Student: The target is the bacterial cell filamentation protein Fic, possibly just one domain of it, and the binder is an 83-residue minibinder.

Target sequence: MRIEDETVWLTQAQMVDLFGRERTVITKHINNIFKEKELVEKSNVHFLHTPISDKPVKFYSLDVIISVGYRVKSQRGTQFRIWANSILKVTY

Starting binder: SSYIEELREFAIEFMEEIIEALRENGEISEKEKKELIRKLKKISYNSARRLFRKLLKAMLEAKSSKELQRALRDELKSFLNAQ

Co-folded model of the target and the binder:
């Protein structure tokens, strides 16, 4: 089986929604990932221009997303069921 | 490495909670839940990472809670039953 190497890119705001943590916490962990050189910014950050904004928007790689999730989970304990149900209740 | 195993464990735990929520919401049976969790715990980090990606894509694309739950169920079944 060979799947396309499609990746998912999320903005910081989307990670806030995904992990249910304060924006400042998400920002801190993203900054620490690159400061600690866990991941390299060049290959893990993508800038896109959108119709909504004159300024490019930062998108973060799957590896950043997973690392942020791991870092926030280790800080807050283990009520993943409540968190997963919160995700599943998001509708529009 | 020990760090990669920690990331794998996180990804597995994240996806286990999705499976549990699908069971609680009646989208899968108890038998299906147990089989999916058993298969999930055996996959490598690279496979867990790919499955995590597919579930995130479903989260971004779904337009209702019902659509989301069905997409997550279908992705989990498709991926893990192929393992």
């Amino acid at each position: 089986m060979r799947i396309e190497d499609e990746t998912v890119w999320l903005t910081q705001a989307q990670m806030v929604d995904l992990f249910g943590r304060e924006r400042t916490v998400i920002t801190k962990h993203i900054n620490n990932i690159f400061k600690e050189k866990e991941l390299v910014e060049k290959s893990n950050v993508h800038f896109l221009h959108t119709p909504i904004s004159d300024k490019p928007v930062k998108f973060y790689s799957l590896d950043v997303i997973i690392s942020v999730g791991y870092r926030v989970k280790s800080q807050r304990g283990t009520q993943f069921r409540i968190w997963a149900n919160s995700i599943l209740k998001v509708t529009y | 490495s020990s760090y990669i195993e920690e990331l794998r464990e996180f990804a597995i735990e994240f996806m286990e909670e999705i499976i549990e929520a699908l069971r609680e919401n009646g989208e899968i049976s108890e038998k299906e839940k147990k089989e999916l969790i058993r298969k999930l715990k055996k996959i490598s980090y690279n496979s867990a990472r790919r499955l995590f990606r597919k579930l995130l894509k479903a989260m971004l694309e779904a337009k209702s809670s019902k659509e989301l739950q069905r997409a997550l169920r279908d992705e989990l079944k498709s991926f893990l039953n192929a393992q």

What is the site like?

Tutor: It is mostly helical. The target offers a hydrophobic surface that includes L62, I66, Y70, F80, W83 and L88, with charges at E6, E38, D63, K73 and R81. The binder meets it with its first, third and fourth helices. All structures and binding effects here are computed, and none has been tested experimentally.

Student: The first mutant has L to W at position 56 and S to M at position 65. Should I expect binding to stay intact or change?

Tutor: Expect a large change for the worse. In the binder's third helix, L56 rests against target L18 and I65, and in the fourth, S65 hydrogen-bonds to the backbone of target L88. The mutant has no reliable modelled placement. Tryptophan may be too bulky and methionine lacks the hydroxyl, but neither can be blamed individually.

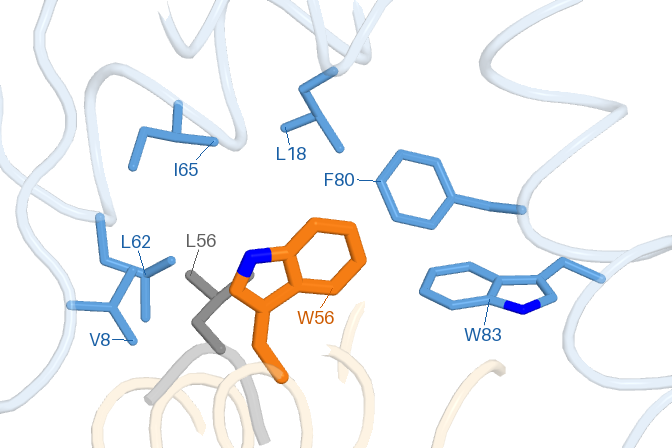
The L to W swap at position 56, with the old side chain gray, the new one orange, and target residues including L18 and I65 blue. The close-ups each come from a single predicted structure, whose polar contacts are dashed; a bond that most other predictions lack is treated as absent in the text.

Student: Where does E to L at position 6 land in the predictions, relative to the starting design?

Tutor: Far below it. The binder's first-helix E6 lies against target Y70 and hydrogen-bonds to it, whereas leucine hardly reaches the ring. Binder Y3 and L7 lose Y70 too, so a branched, nonpolar side chain here may unsettle that end of the helix.

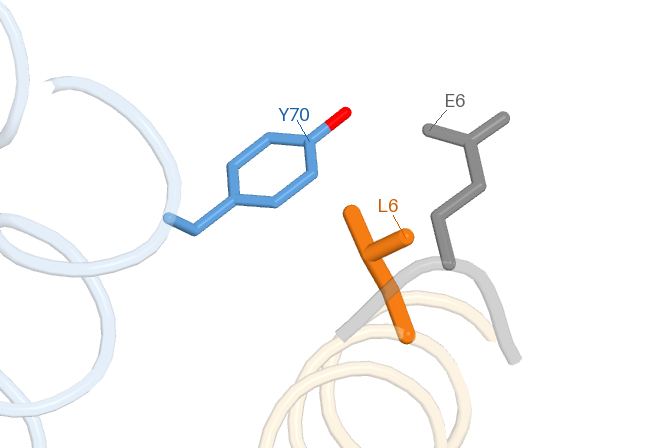
The E to L swap at position 6, beside target Y70.

Student: Any predicted benefit from R to A at position 53 with K to R at position 57?

Tutor: Yes, a predicted benefit. Both sit in the third helix, facing a target loop. Alanine gives up R53's hydrogen bond to the backbone of target E6 but still touches T7 and L62. R57 trades lysine's salt bridge with target E6 for a hydrogen bond to the T7 backbone and contact with V8, while binder R50 now meets target E6. The loop may fit better this way, though the credit is shared. This becomes the best design so far.

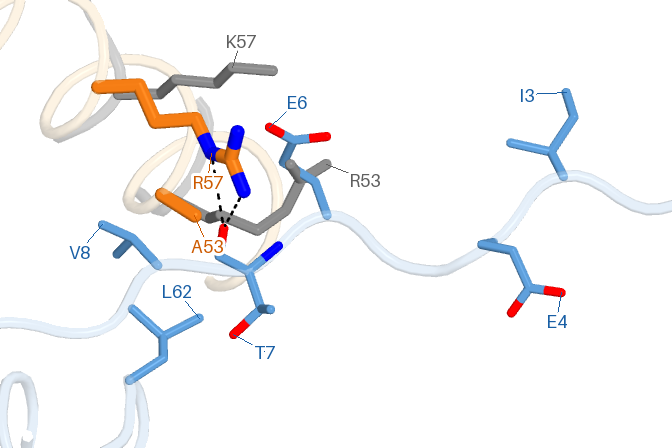
The R to A swap at position 53 and K to R at position 57, with target E6, T7, V8 and L62.

Student: Does F to T at position 10 with E to D at position 20 make that a better binder?

Tutor: No, a worse one is predicted. In the first helix, F10 spans target I66, G69, Y70, K73 and F80, while threonine reaches only I66 and Y70. The shorter aspartate at position 20 nearly loses target R81. Either loss of reach could be responsible.

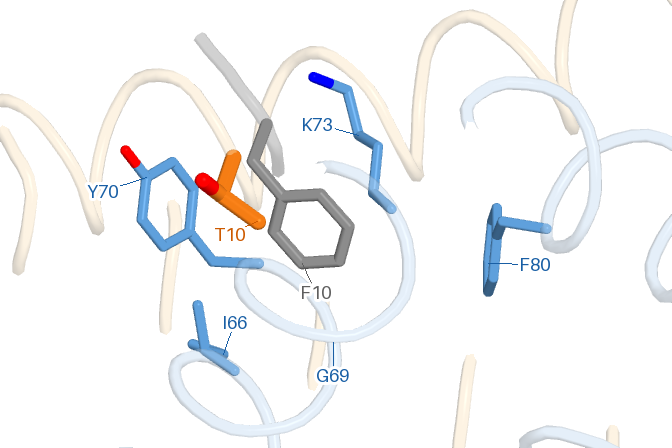
The F to T swap at position 10, among target I66, G69, Y70, K73 and F80.

Student: How would you classify predicted binding after F to W at position 14: increased, decreased or unchanged?

Tutor: Decreased. F14, in the first helix, sits against target F80 and W83. Tryptophan keeps F80 but leaves W83 for F19 and G69, and binder Y3 and L7 slip off target Y70. The larger ring seems to disturb how the helix sits.

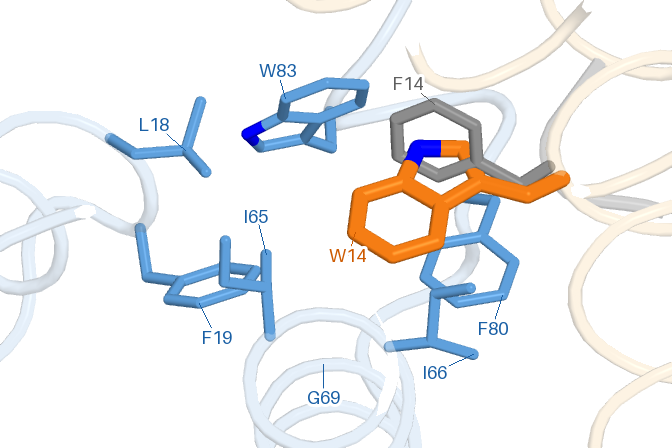
The F to W swap at position 14, with target F19, G69, F80 and W83.

Student: A quick check on L to I at position 7: gain, loss or wash?

Tutor: A large predicted loss. Both side chains touch target I66 and Y70 from the first helix, although binder Y3 loses target Y70 and binder R49 loses target I66. The contacts hardly explain so large a drop. Perhaps isoleucine's branch near the backbone fits this helix poorly.

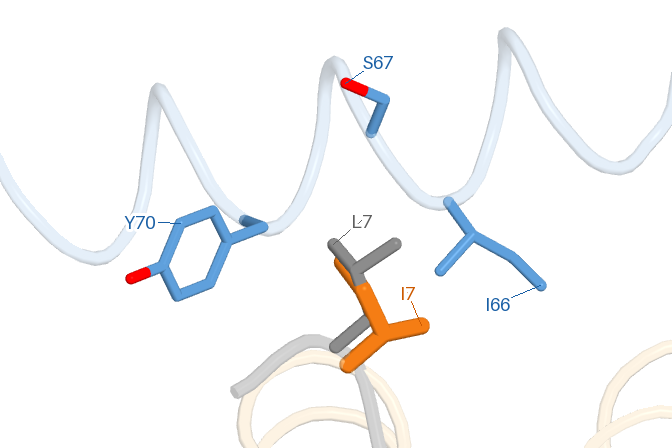
The L to I swap at position 7, against target I66, S67 and Y70.

Student: Should I expect F to L at position 10 to preserve binding or alter it?

Tutor: Expect it to be much weaker. Leucine keeps target I66, Y70 and F80 but misses G69 and K73, and binder Y3 and L7 again lose Y70. Threonine missed G69 and K73 too, suggesting that a broad, flat ring suits this spot. Glycine has no side chain, which leaves room for one.

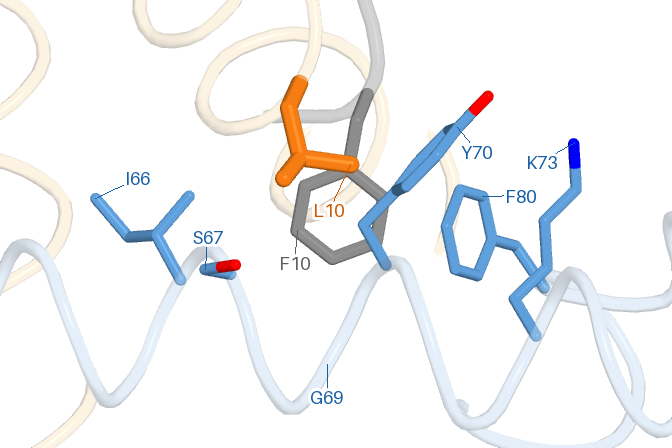
The F to L swap at position 10, with target I66, G69, Y70, K73 and F80.

Student: Where does a mutant with K to E at position 63 and L to F at position 68 fall against the best design so far?

Tutor: Below it, by prediction. Binder K63, in a loop, only grazes target Y92, and glutamate finds no lasting partner. In the fourth helix, L68 touches target I87 and L88, but phenylalanine keeps only I87. Losing L88 is a plausible cause, though the charge reversal could also matter.

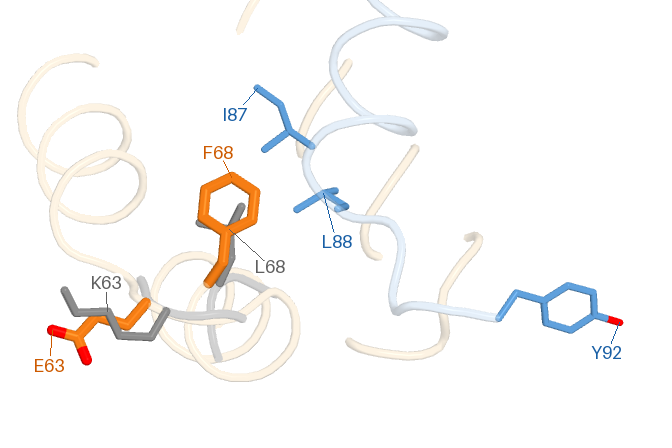
The L to F swap at position 68 and K to E at position 63, near target I87, L88 and Y92.

Student: Is any benefit expected from L to I at position 7 together with R to K at position 49?

Tutor: None. It's a large predicted liability. Isoleucine again touches target I66 and Y70. In the third helix, lysine retains R49's salt bridge with target D63 and contact with L62, but loses I66. The isoleucine swap was very costly alone, so this says little about lysine.

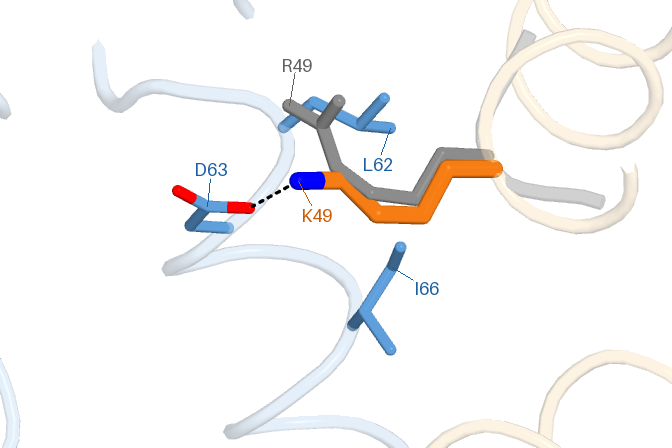
The R to K swap at position 49, with target L62, D63 and I66.

Student: Does A to L at position 11 give a better binder?

Tutor: Yes, it is predicted to. This first-helix alanine has no consistent target contact, whereas leucine reaches I66. Binder F10 gives up I66, and binder F52 gains target I65. Leucine probably fills spare room beside a hydrophobic surface. It joins A53 and R57 in the best design so far.

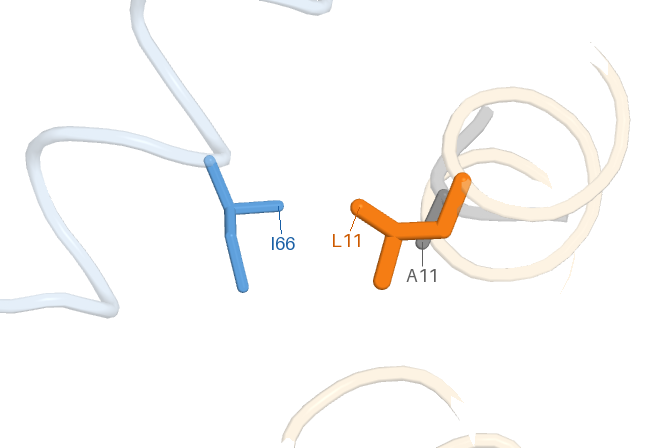
The A to L swap at position 11, next to target I66.

Student: With I to A at position 18 and A to Y at position 21, does predicted binding rise, fall or hold?

Tutor: It falls. In the binder's first helix, I18 only brushes target A84, and A21 brushes N85 and L88. Both replacements meet target F80 instead, while binder E24 loses contact with target R81 and binder F52 with I65. The new contacts may reflect a rearranged interface more than a tighter one, and the swaps can't be separated.

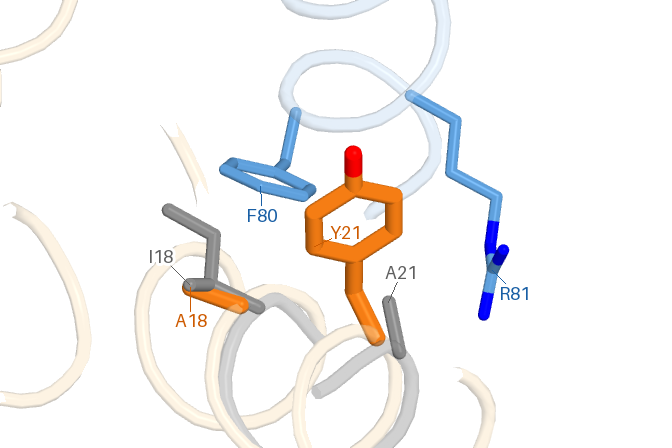
The A to Y swap at position 21 and I to A at position 18, with the old binder laid onto the new pose near target F80 and R81.

Student: Gain, loss or wash for E to K at position 6 with E to D at position 17?

Tutor: A predicted wash. Lysine stays against target Y70 without the hydrogen bond. Further along the first helix, aspartate still touches target F80 and R81 but drops E17's salt bridge and backbone hydrogen bond to R81. Those polar links appear dispensable in this combination. Neither swap is kept.

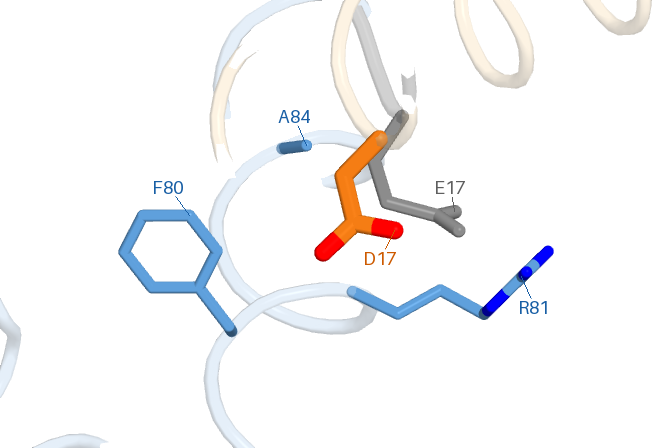
The E to D swap at position 17, with target F80, R81 and A84.

Student: Should I expect F to Q at position 14 with R to D at position 49 to leave binding intact?

Tutor: No, expect it to get far worse. Glutamine leaves F14's contacts with target W83 and I87 for F80. Aspartate loses target I66 and puts a negative charge beside D63, where arginine makes a salt bridge. The binder also shifts position. Lost hydrophobic packing and charge repulsion could both contribute.

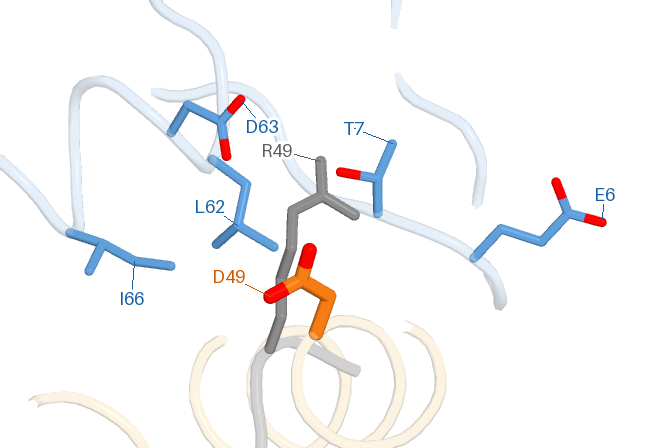
The R to D swap at position 49, near target L62, D63 and I66.

Student: Where does Y to R at position 3 land next to the best design so far?

Tutor: About on par in the predictions. At the start of the first helix, tyrosine hydrogen-bonds to target E38 and lies against E38 and Y70. Arginine forms a salt bridge with E38, but loses that packing and approaches the positive target R71. These effects may cancel, and tyrosine stays.

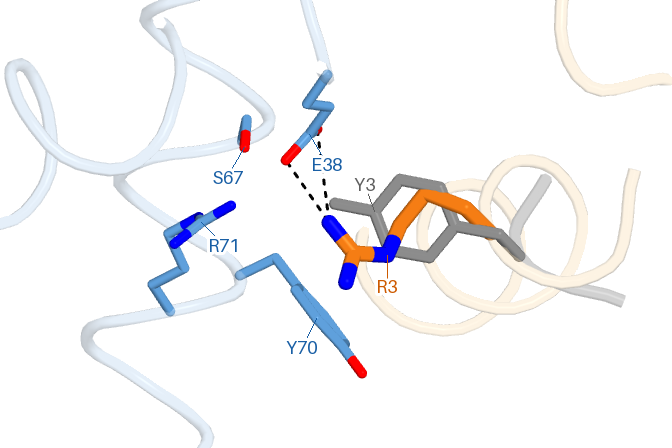
The Y to R swap at position 3, with target E38, Y70 and R71.

Student: Any predicted benefit from E to K at position 6 alone?

Tutor: No benefit and no harm to speak of, so it isn't kept. Lysine again loses the hydrogen bond but lies against target Y70. Since leucine hardly reached that ring and fared badly, contact from a long, polar side chain seems to matter more than the bond or the charge.

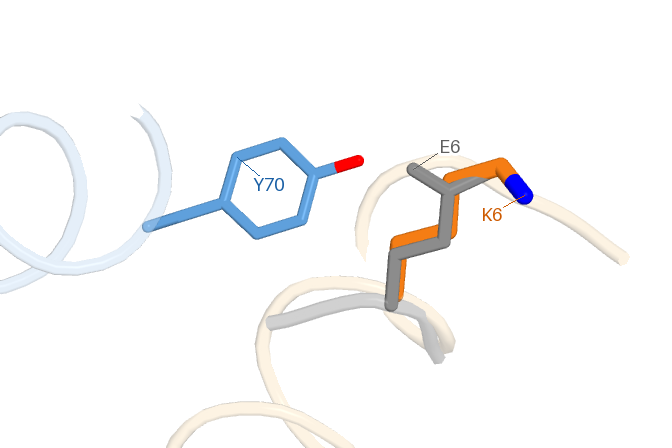
The E to K swap at position 6, beside target Y70.

Student: Does R to Q at position 57 improve the binder?

Tutor: No, it's predicted to be much the same. Glutamine loses the salt bridge with target E6 but keeps the T7 backbone hydrogen bond and contact with V8. Positive charge therefore looks optional here. Arginine remains.

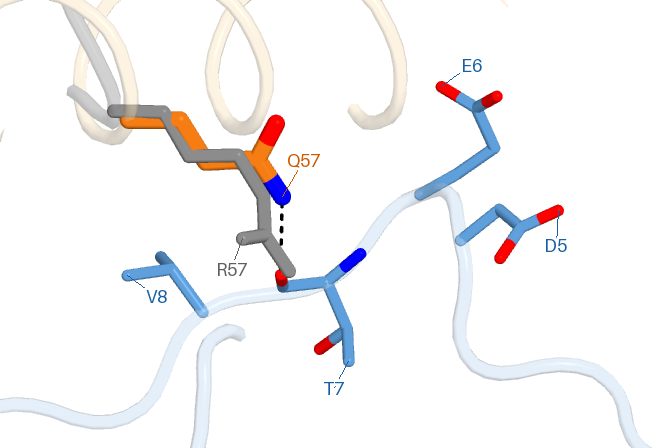
The R to Q swap at position 57, along target D5, E6, T7 and V8.

Student: Is predicted binding increased, decreased or unchanged by E to Q at position 6?

Tutor: Essentially unchanged. Glutamine preserves both the packing and the hydrogen bond with target Y70, again suggesting that the negative charge is unnecessary. Glutamate stays.

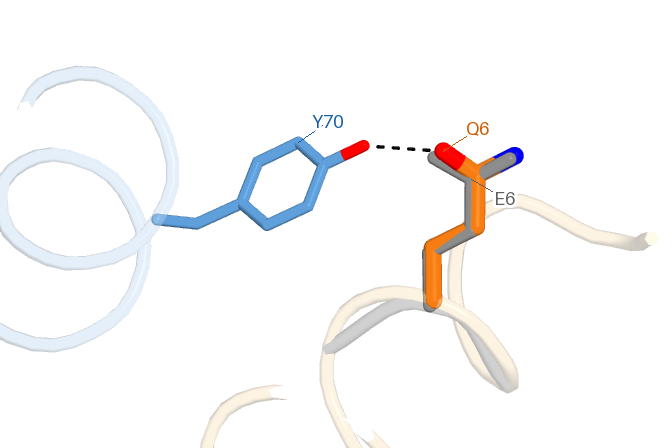
The E to Q swap at position 6, against target Y70.

Student: Which design is best overall?

Tutor: The one with A to L at position 11, R to A at position 53 and K to R at position 57. It is predicted to bind far better than the starting design, with a confidently modelled interface.

Final binder: SSYIEELREFLIEFMEEIIEALRENGEISEKEKKELIRKLKKISYNSARRLFAKLLRAMLEAKSSKELQRALRDELKSFLNAQ

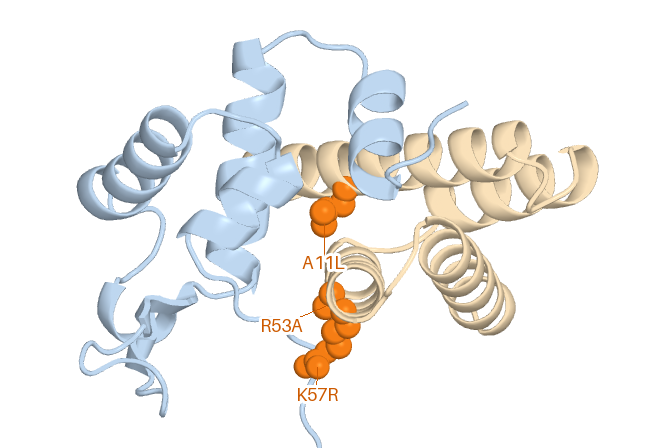
The whole final complex, with the target pale blue, the binder pale orange and the side chains that differ from the start as orange spheres.

Student: So what does this target want from a binder?

Tutor: The predictions favor a closely fitted hydrophobic face on the first helix: leucines at positions 7 and 11 against target I66, and phenylalanines at 10 and 14 over the surface from G69 to I87. Shape counts, since isoleucine at 7, leucine at 10 and tryptophan at 14 each weaken predicted binding.

On the third helix, they favor alanine at 53 paired with arginine or glutamine at 57, which hydrogen-bonds to the target's T7 backbone. Binder R49 beside target D63, L56 near target L18, and S65 and L68 at target L88 are sensible to keep, though their replacements come only in pairs.

The edge is more forgiving. Position 3 accepts tyrosine or arginine, and position 6 accepts glutamate, glutamine or lysine. The predictions advise against leucine at 6 and, more tentatively, against bulky rings at 21, 56 or 68 and a negative charge facing target D63.